# A nanobody against ribosomal silencing factor RsfS

The target is ribosomal silencing factor RsfS from Pseudomonadota. All structures and binding effects here are model predictions, not experimental findings.

Target sequence: MTSEQLKDFVVKLLDEKKATNIHVIDVRGKSALTDFMVIASGTSSRQVSSLAEILQTSLHKEKIRALSLEGRSEGEWVLMDLNDVIVHLFKPEIRDHYNLETLWAEGEKSISAQRGLPSTLTP

Starting nanobody: QVQLQESGGGLVQAGGSLRLSCVASGRTVSDDIMVWFRQAPGKERKFVAAILDLLINYAESVKGRFTISRDNAKNTVHLQMNSLKPEDTAVYYCHSIDIRAPRDYWGKGTQVTVSS

Here is the predicted structure of the unmutated complex.
Amino acid sequence: MTSEQLKDFVVKLLDEKKATNIHVIDVRGKSALTDFMVIASGTSSRQVSSLAEILQTSLHKEKIRALSLEGRSEGEWVLMDLNDVIVHLFKPEIRDHYNLETLWAEGEKSISAQRGLPSTLTP
Amino acid sequence: QVQLQESGGGLVQAGGSLRLSCVASGRTVSDDIMVWFRQAPGKERKFVAAILDLLINYAESVKGRFTISRDNAKNTVHLQMNSLKPEDTAVYYCHSIDIRAPRDYWGKGTQVTVSS
Repeated sequence: MTSEQLKDFVVKLLDEKKATNIHVIDVRGKSALTDFMVIASGTSSRQVSSLAEILQTSLHKEKIRALSLEGRSEGEWVLMDLNDVIVHLFKPEIRDHYNLETLWAEGEKSISAQRGLPSTLTP
Repeated sequence: QVQLQESGGGLVQAGGSLRLSCVASGRTVSDDIMVWFRQAPGKERKFVAAILDLLINYAESVKGRFTISRDNAKNTVHLQMNSLKPEDTAVYYCHSIDIRAPRDYWGKGTQVTVSS
């Protein structure tokens, strides 16, 4: 499976399983670290964790094993590393705090410093 | 412990230039998304510039005046700020986002003050 086919498979599965606000960042030719970043939301920590598990199970059936899957137990910010594709799953309020997809879009965005995160937040 | 330390801020007259640096320790940030944000008094933090390898983006208000760059050998990211305006007055923060794990880090900030 090519990196583009893998990205399409992930996006299709997330959409079928009711993930929302699915966004793809294409970094081919700009980064050697990965080809695509896929960003999506679940409605709750439980759905985010469930989406991660569904992705892992479905990819395993395609003989694709993630290099890592982190954050699944909390379900707030889950990251699945498929090497050529990096999948970020967020609760909506956590996603709004980071606005990762907007870093590469036009316009200026504010970040809420009051959200609870592992790193130290400014007051 | 991961730390980001900004430097290079200060007082400068409008039309002047400053070069900010953000040095990381406790973690190699060469593979991270590196971001500059700024916060004016009484305002929320706002995006300034981001870099991931060759992928670079700027806020519209700073395009053509500011340049983000990185020196991976020194584990450092820079922000060259030219043609500074009073509106650029803010605390500037360095932000590091791991692309392979759900973790991020913030610097303590450096003050930039642009006088007319």

Residues are numbered sequentially along each chain, without an antibody numbering scheme.

The nanobody's CDR2 lies against the target's Lys30–Leu33 loop and its helical Leu103 and Trp104. CDR3 touches target Trp77, Tyr98 and Leu100, and its Arg100 and Arg103 form salt bridges with target Asp81 and Glu70, respectively. Framework residues reach target Glu108 to Ser110.

Each design below swaps nanobody residues in the parent, the best design so far.

## 1. Ile33 to Ala

Ile33, in CDR1, grazes target Leu103. The swap leaves predicted affinity about unchanged, and the parent stays. Alanine makes no lasting contact, which suggests that isoleucine contributes little here.

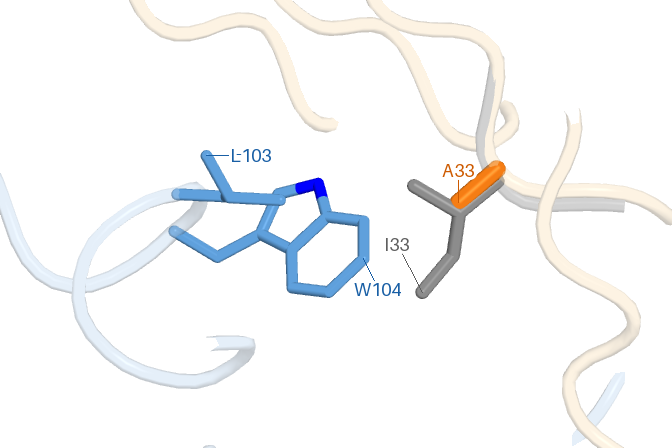
Ile33 to Ala near target Leu103 and Trp104, with the old side chain gray, the new one orange and target residues blue. In every panel, a dashed line is a polar contact in that particular model; the description keeps to bonds found in a majority of the models.

## 2. Asp53 to Leu

Asp53, in CDR2, hydrogen-bonds to target Ser31 and the Ala32 backbone and touches Leu33. With leucine, modelled binding comes out weaker, and the swap is dropped. The complex cannot be placed reliably, plausibly because leucine cannot form those hydrogen bonds.

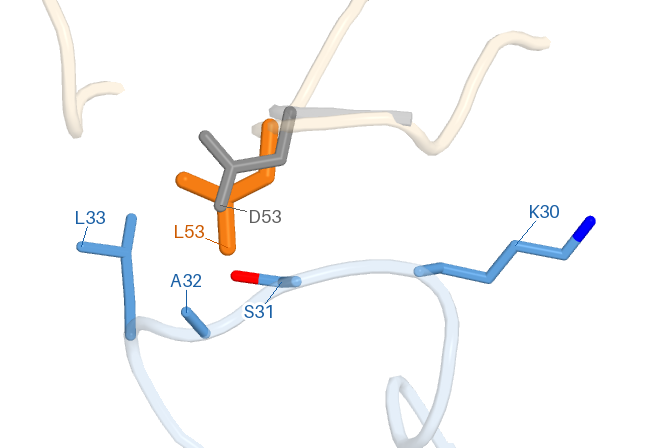
Asp53 to Leu, laid onto the parent's pose beside target Lys30 to Leu33.

## 3. Ile33 to Leu, Leu55 to Val, Arg100 to Glu

Ile33 grazes target Leu103, Leu55 touches target Lys30 and Trp104, and Arg100 pairs with target Asp81. The prediction is much worse binding, so the parent stays. No dependable pose emerges. Glutamate could repel Asp81, but its effect is not isolated.

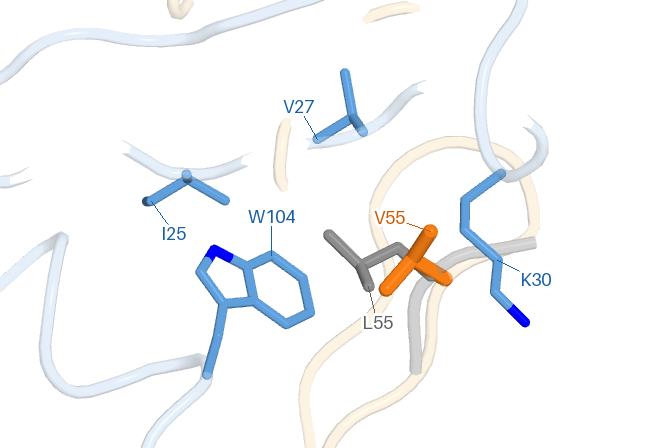
Leu55 to Val, laid onto the parent's pose near target Lys30 and Trp104.

## 4. Ile51 to Pro

Ile51, in CDR2, only brushes target Trp104. The swap sharply lowers predicted affinity and is discarded. The pose becomes uncertain. With so little contact to lose, the likelier cause is proline distorting the backbone leading into CDR2.

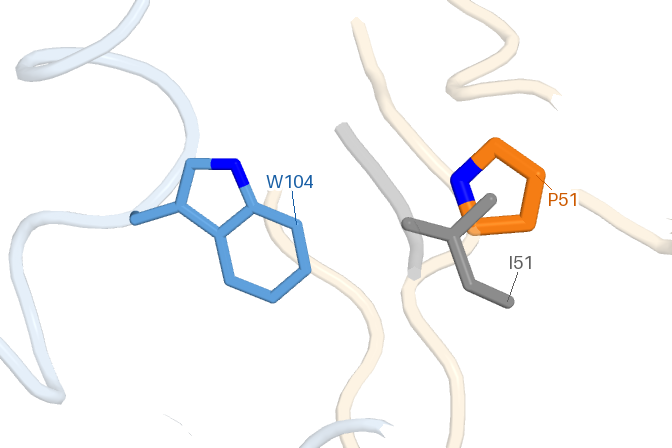
Ile51 to Pro near target Trp104.

## 5. Asp53 to Thr, Leu54 to Tyr, Ile56 to Phe

Asp53 bonds to target Ser31 and Ala32, Leu54 shares a backbone hydrogen bond with target Lys30, and Ile56 brushes target Trp104. Computed binding comes out weaker, and the parent stays. The pose is again unreliable, so neither the loss of aspartate nor the added bulk can be singled out.

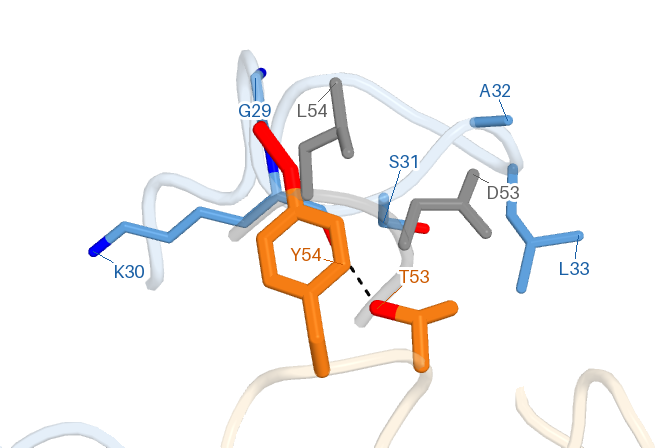
Asp53 to Thr and Leu54 to Tyr beside target Gly29 to Leu33.

## 6. Asp53 to Glu, Asn57 to Met, Arg100 to His

Asp53 holds the target's Ser31 loop, Asn57 hydrogen-bonds to the backbone of target Leu103 and Ala105, and Arg100 pairs with target Asp81. Worse binding is predicted, and none is kept.

In a shifted pose, Glu53 preserves aspartate's contacts, Met57 loses the backbone bonds, and His100 offers Asp81 a hydrogen bond instead of a salt bridge. Either polar loss could matter.

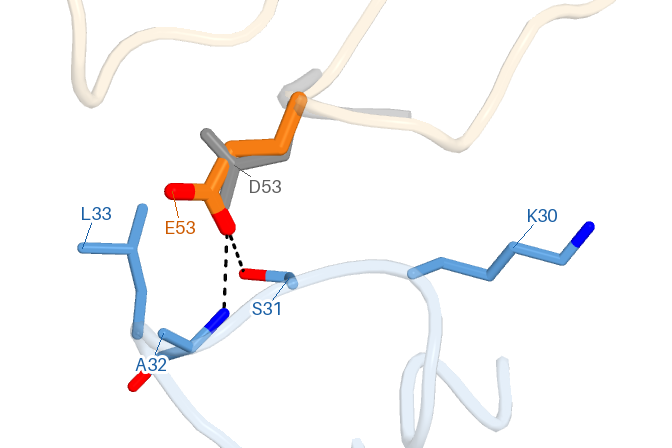
Asp53 to Glu beside target Lys30 to Leu33.

## 7. Thr28 to Asn, Val29 to Leu, Ile97 to Leu

Thr28 and Val29 make no lasting target contact, while Ile97, in CDR3, rests against target Trp77 and Leu100. The swaps leave predicted affinity about level, and the parent stays. Leu97 keeps both partners and adds target Tyr98, without evident benefit. The other two remain out of contact.

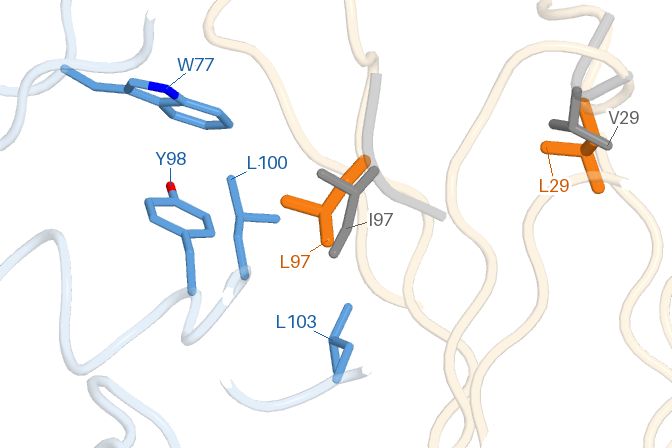
Ile97 to Leu and Val29 to Leu, with target Trp77, Tyr98, Leu100 and Leu103.

## 8. Ile56 to Val

Ile56 lies at the edge of target Trp104. With valine, modelled binding is about equal to the parent's, and the swap is not kept. The pose shifts and Val56 loses the contact, which was probably too faint to matter.

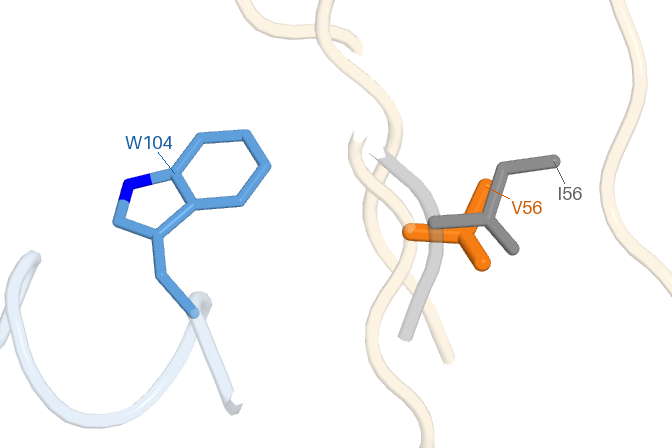
Ile56 to Val near target Trp104.

## 9. Leu55 to Pro

Leu55 leans on target Lys30 and Trp104. The prediction is better binding, and this design becomes the parent.

Proline itself makes no lasting contact. The pose shifts, bringing binder Leu52 against target Leu33, Ile56 against target Trp104, and Pro102 against target Gly71, while binder Leu54 loses its backbone bond. Proline may stabilize a CDR2 turn that seats its neighbours better.

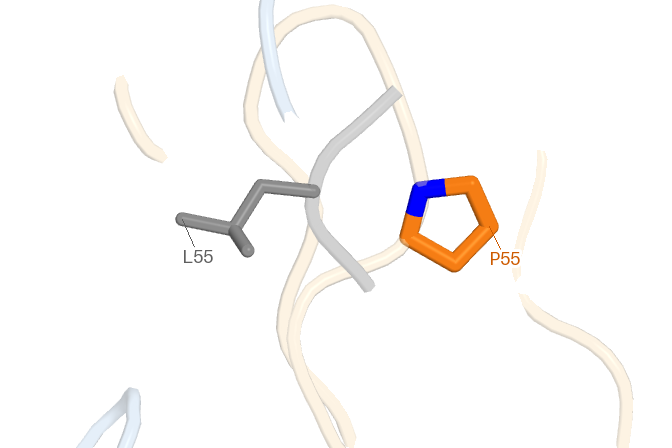
Leu55 to Pro, with the old binder laid onto the new pose and no target residue close enough to draw.

## 10. Asp53 to Glu, Leu54 to Tyr, Ile56 to Val

Asp53 bonds to the target's Ser31 loop, Leu54 touches target Lys30, and Ile56 now meets target Trp104. The swaps lower predicted affinity and are dropped.

Tyr54 and Val56 keep their partners, but the pose shifts and Glu53 loses the Ser31 hydrogen bond and the Leu33 contact. Glutamate's extra length may fit poorly, although it kept those contacts in design 6.

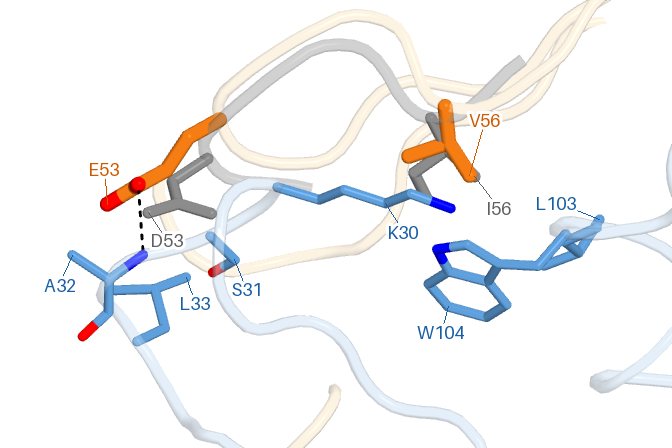
Asp53 to Glu and Ile56 to Val, with target Lys30 to Leu33, Leu103 and Trp104.

## 11. Ile99 to Leu

Ile99, in CDR3, sits against target Ile86. With leucine, computed binding comes out weaker, and the parent stays. Leu99 meets target Met37 instead, while binder Leu52 and Asp53 lose target Leu33. The altered branching seems to disturb nearby packing in this parent.

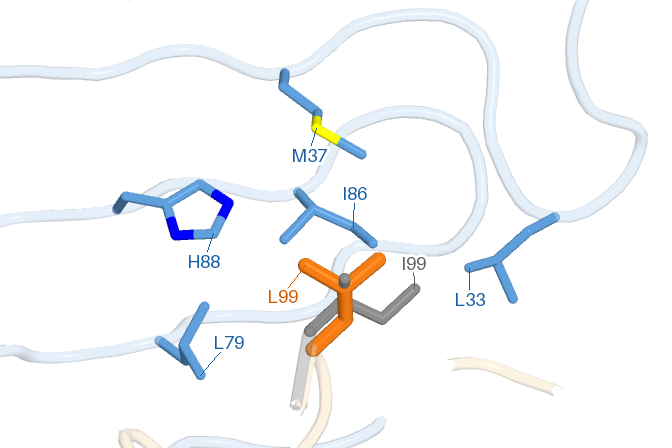
Ile99 to Leu among target Leu33, Met37, Leu79 and Ile86.

## 12. Arg100 to Tyr

Arg100 forms the salt bridge with target Asp81. Much worse binding is predicted, and arginine stays. Tyrosine still touches Asp81 but has no positive charge to pair with it, probably part of the cost.

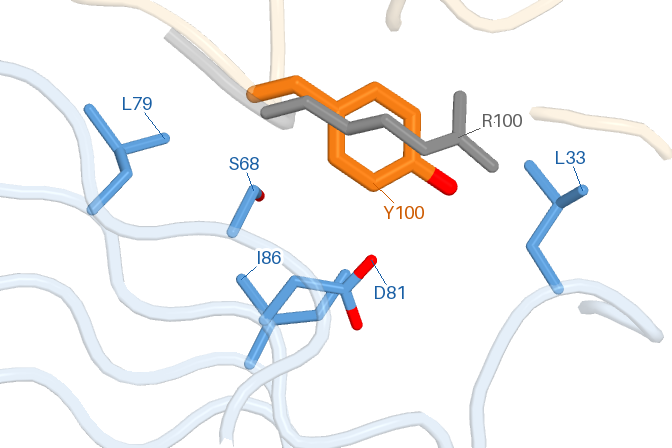
Arg100 to Tyr near target Leu79, Asp81 and Ile86.

## 13. Arg100 to Lys

The same arginine, paired with target Asp81, becomes lysine. The swap greatly lowers predicted affinity and is discarded. Lysine keeps the salt bridge, so the contacts do not readily explain the loss. Arginine's flat guanidinium group, able to donate several hydrogen bonds, may matter beyond its charge.

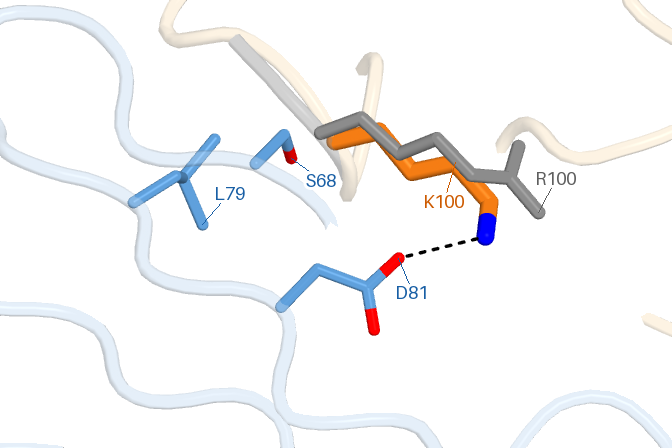
Arg100 to Lys near target Ser68, Leu79 and Asp81.

## 14. Ile33 to Tyr

In the current parent, Ile33 touches target Leu103 and Trp104. With tyrosine, modelled binding comes out stronger, and this design becomes the parent.

In a shifted pose, Tyr33 keeps both partners, reaches target Met37 and hydrogen-bonds to Trp104. Its ring probably fills hydrophobic space that isoleucine leaves open.

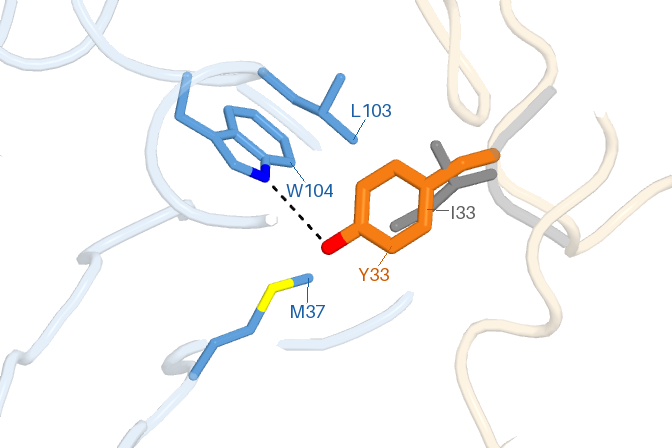
Ile33 to Tyr against target Met37, Leu103 and Trp104.

## 15. Tyr33 to Val

Tyr33 spans target Met37, Leu103 and Trp104. The prediction for valine is much worse binding, so tyrosine stays. The pose shifts, and Val33 only skims Leu103 and Trp104, losing Met37 and the hydrogen bond. This supports a need for tyrosine's reach.

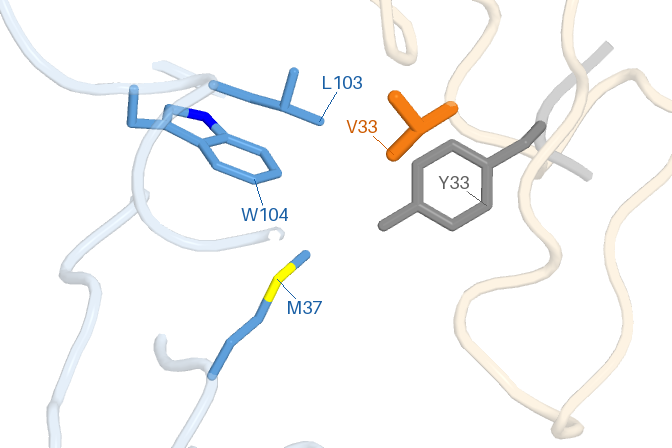
Tyr33 to Val beside target Met37, Leu103 and Trp104.

## 16. Asp31 to Pro, Ile97 to Tyr, Arg100 to Lys

Asp31 touches target Leu33, and Ile97 touches target Trp77 and Leu100. Arg100 now bonds to the backbone of target Leu33 and Asn83, touches Ile86 and pairs with Asp81. The swaps sharply lower predicted affinity, and none is kept.

As the pose shifts, Pro31 loses contact, Tyr97 trades Trp77 for target Tyr98, and Lys100 retains only the salt bridge. Design 13 suggests that lysine alone could account for much of the loss.

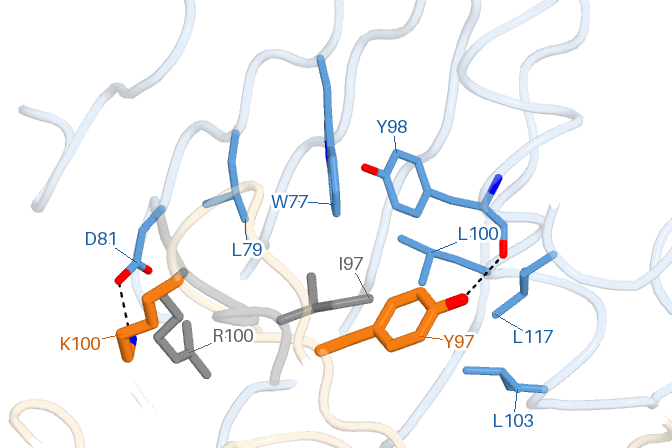
Arg100 to Lys and Ile97 to Tyr, with target Trp77, Asp81, Tyr98 and Leu100.

## 17. Ile97 to Leu

Ile97 rests on target Trp77 and Leu100. With leucine, computed binding comes out weaker, and the parent stays.

Leu97 keeps both contacts, but binder Tyr33 loses target Met37 and its hydrogen bond to Trp104, bonding to the Leu103 backbone instead. The cost seems indirect, which would fit leucine being tolerated in design 7, before Tyr33 was present.

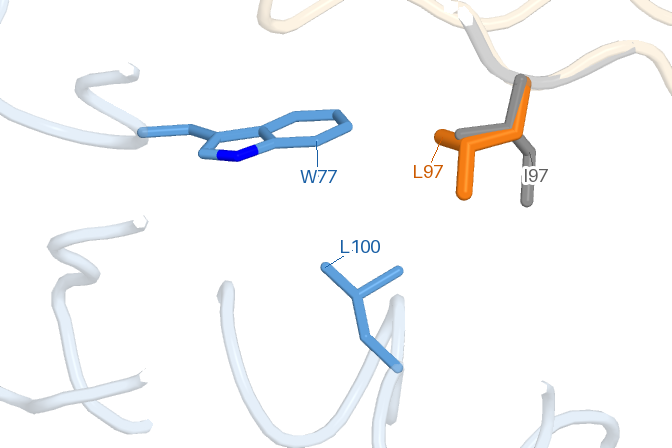
Ile97 to Leu near target Trp77 and Leu100, with the old binder laid onto the new pose.

## 18. Thr28 to Asn, Asp98 to Pro, Ile99 to Leu

Thr28 and Asp98 make no lasting target contact, while Ile99 touches target Leu33, Met37 and Ile86. Better binding is predicted, and all three swaps are kept.

Asn28 and Pro98 remain out of contact, and Leu99 lies against target Leu33 and Thr34. Leucine alone was unfavourable in design 11, on a different parent. Proline may reshape CDR3 to suit it, but no swap can be credited individually.

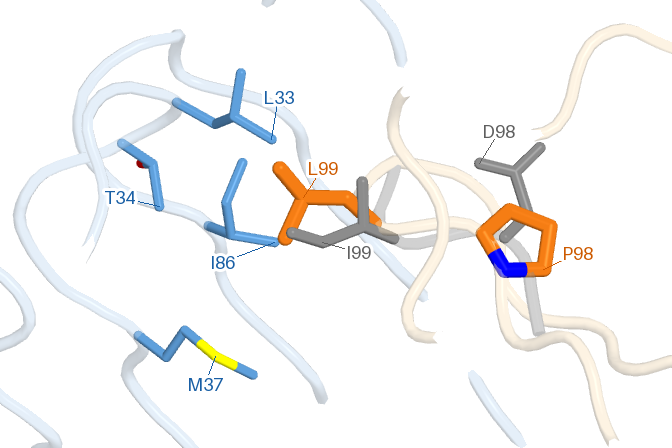
Ile99 to Leu and Asp98 to Pro near target Leu33, Thr34, Met37 and Ile86.

## What this target wants

Design 18 is the best overall, with a confidently modelled interface and far better predicted binding than the start. It carries Asn28, Tyr33, Pro55, Pro98 and Leu99.

Final nanobody: QVQLQESGGGLVQAGGSLRLSCVASGRNVSDDYMVWFRQAPGKERKFVAAILDLPINYAESVKGRFTISRDNAKNTVHLQMNSLKPEDTAVYYCHSIPLRAPRDYWGKGTQVTVSS

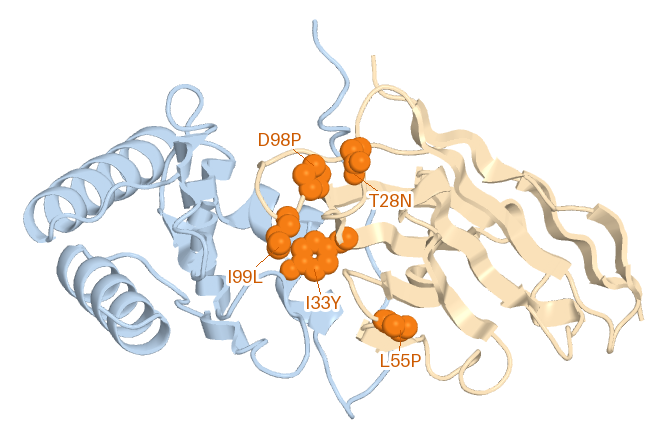
The final complex, with the target pale blue, the binder pale orange and side chains that differ from the start as orange spheres.

The predictions favor hydrophobic cover for target Met37, Leu103 and Trp104, centred on binder Tyr33 and supported by Val35, Phe47, Leu52 and Ile56. They favor short, polar Asp53 against the target's Ser31 loop, and Arg100 for target Asp81 and the nearby backbone. Binder Ile97 suits target Trp77 and Leu100. Binder Arg103 and Asp104 retain polar contacts with target Glu70 and Tyr98, though neither was varied.

Proline is favored at binder position 55 and, together with Asn28 and Leu99, at 98. The predictions argue against proline at 51, a small side chain in place of Tyr33, leucine at 53, leucine at 97 alongside Tyr33, and replacing Arg100, even with a lysine that keeps its charge.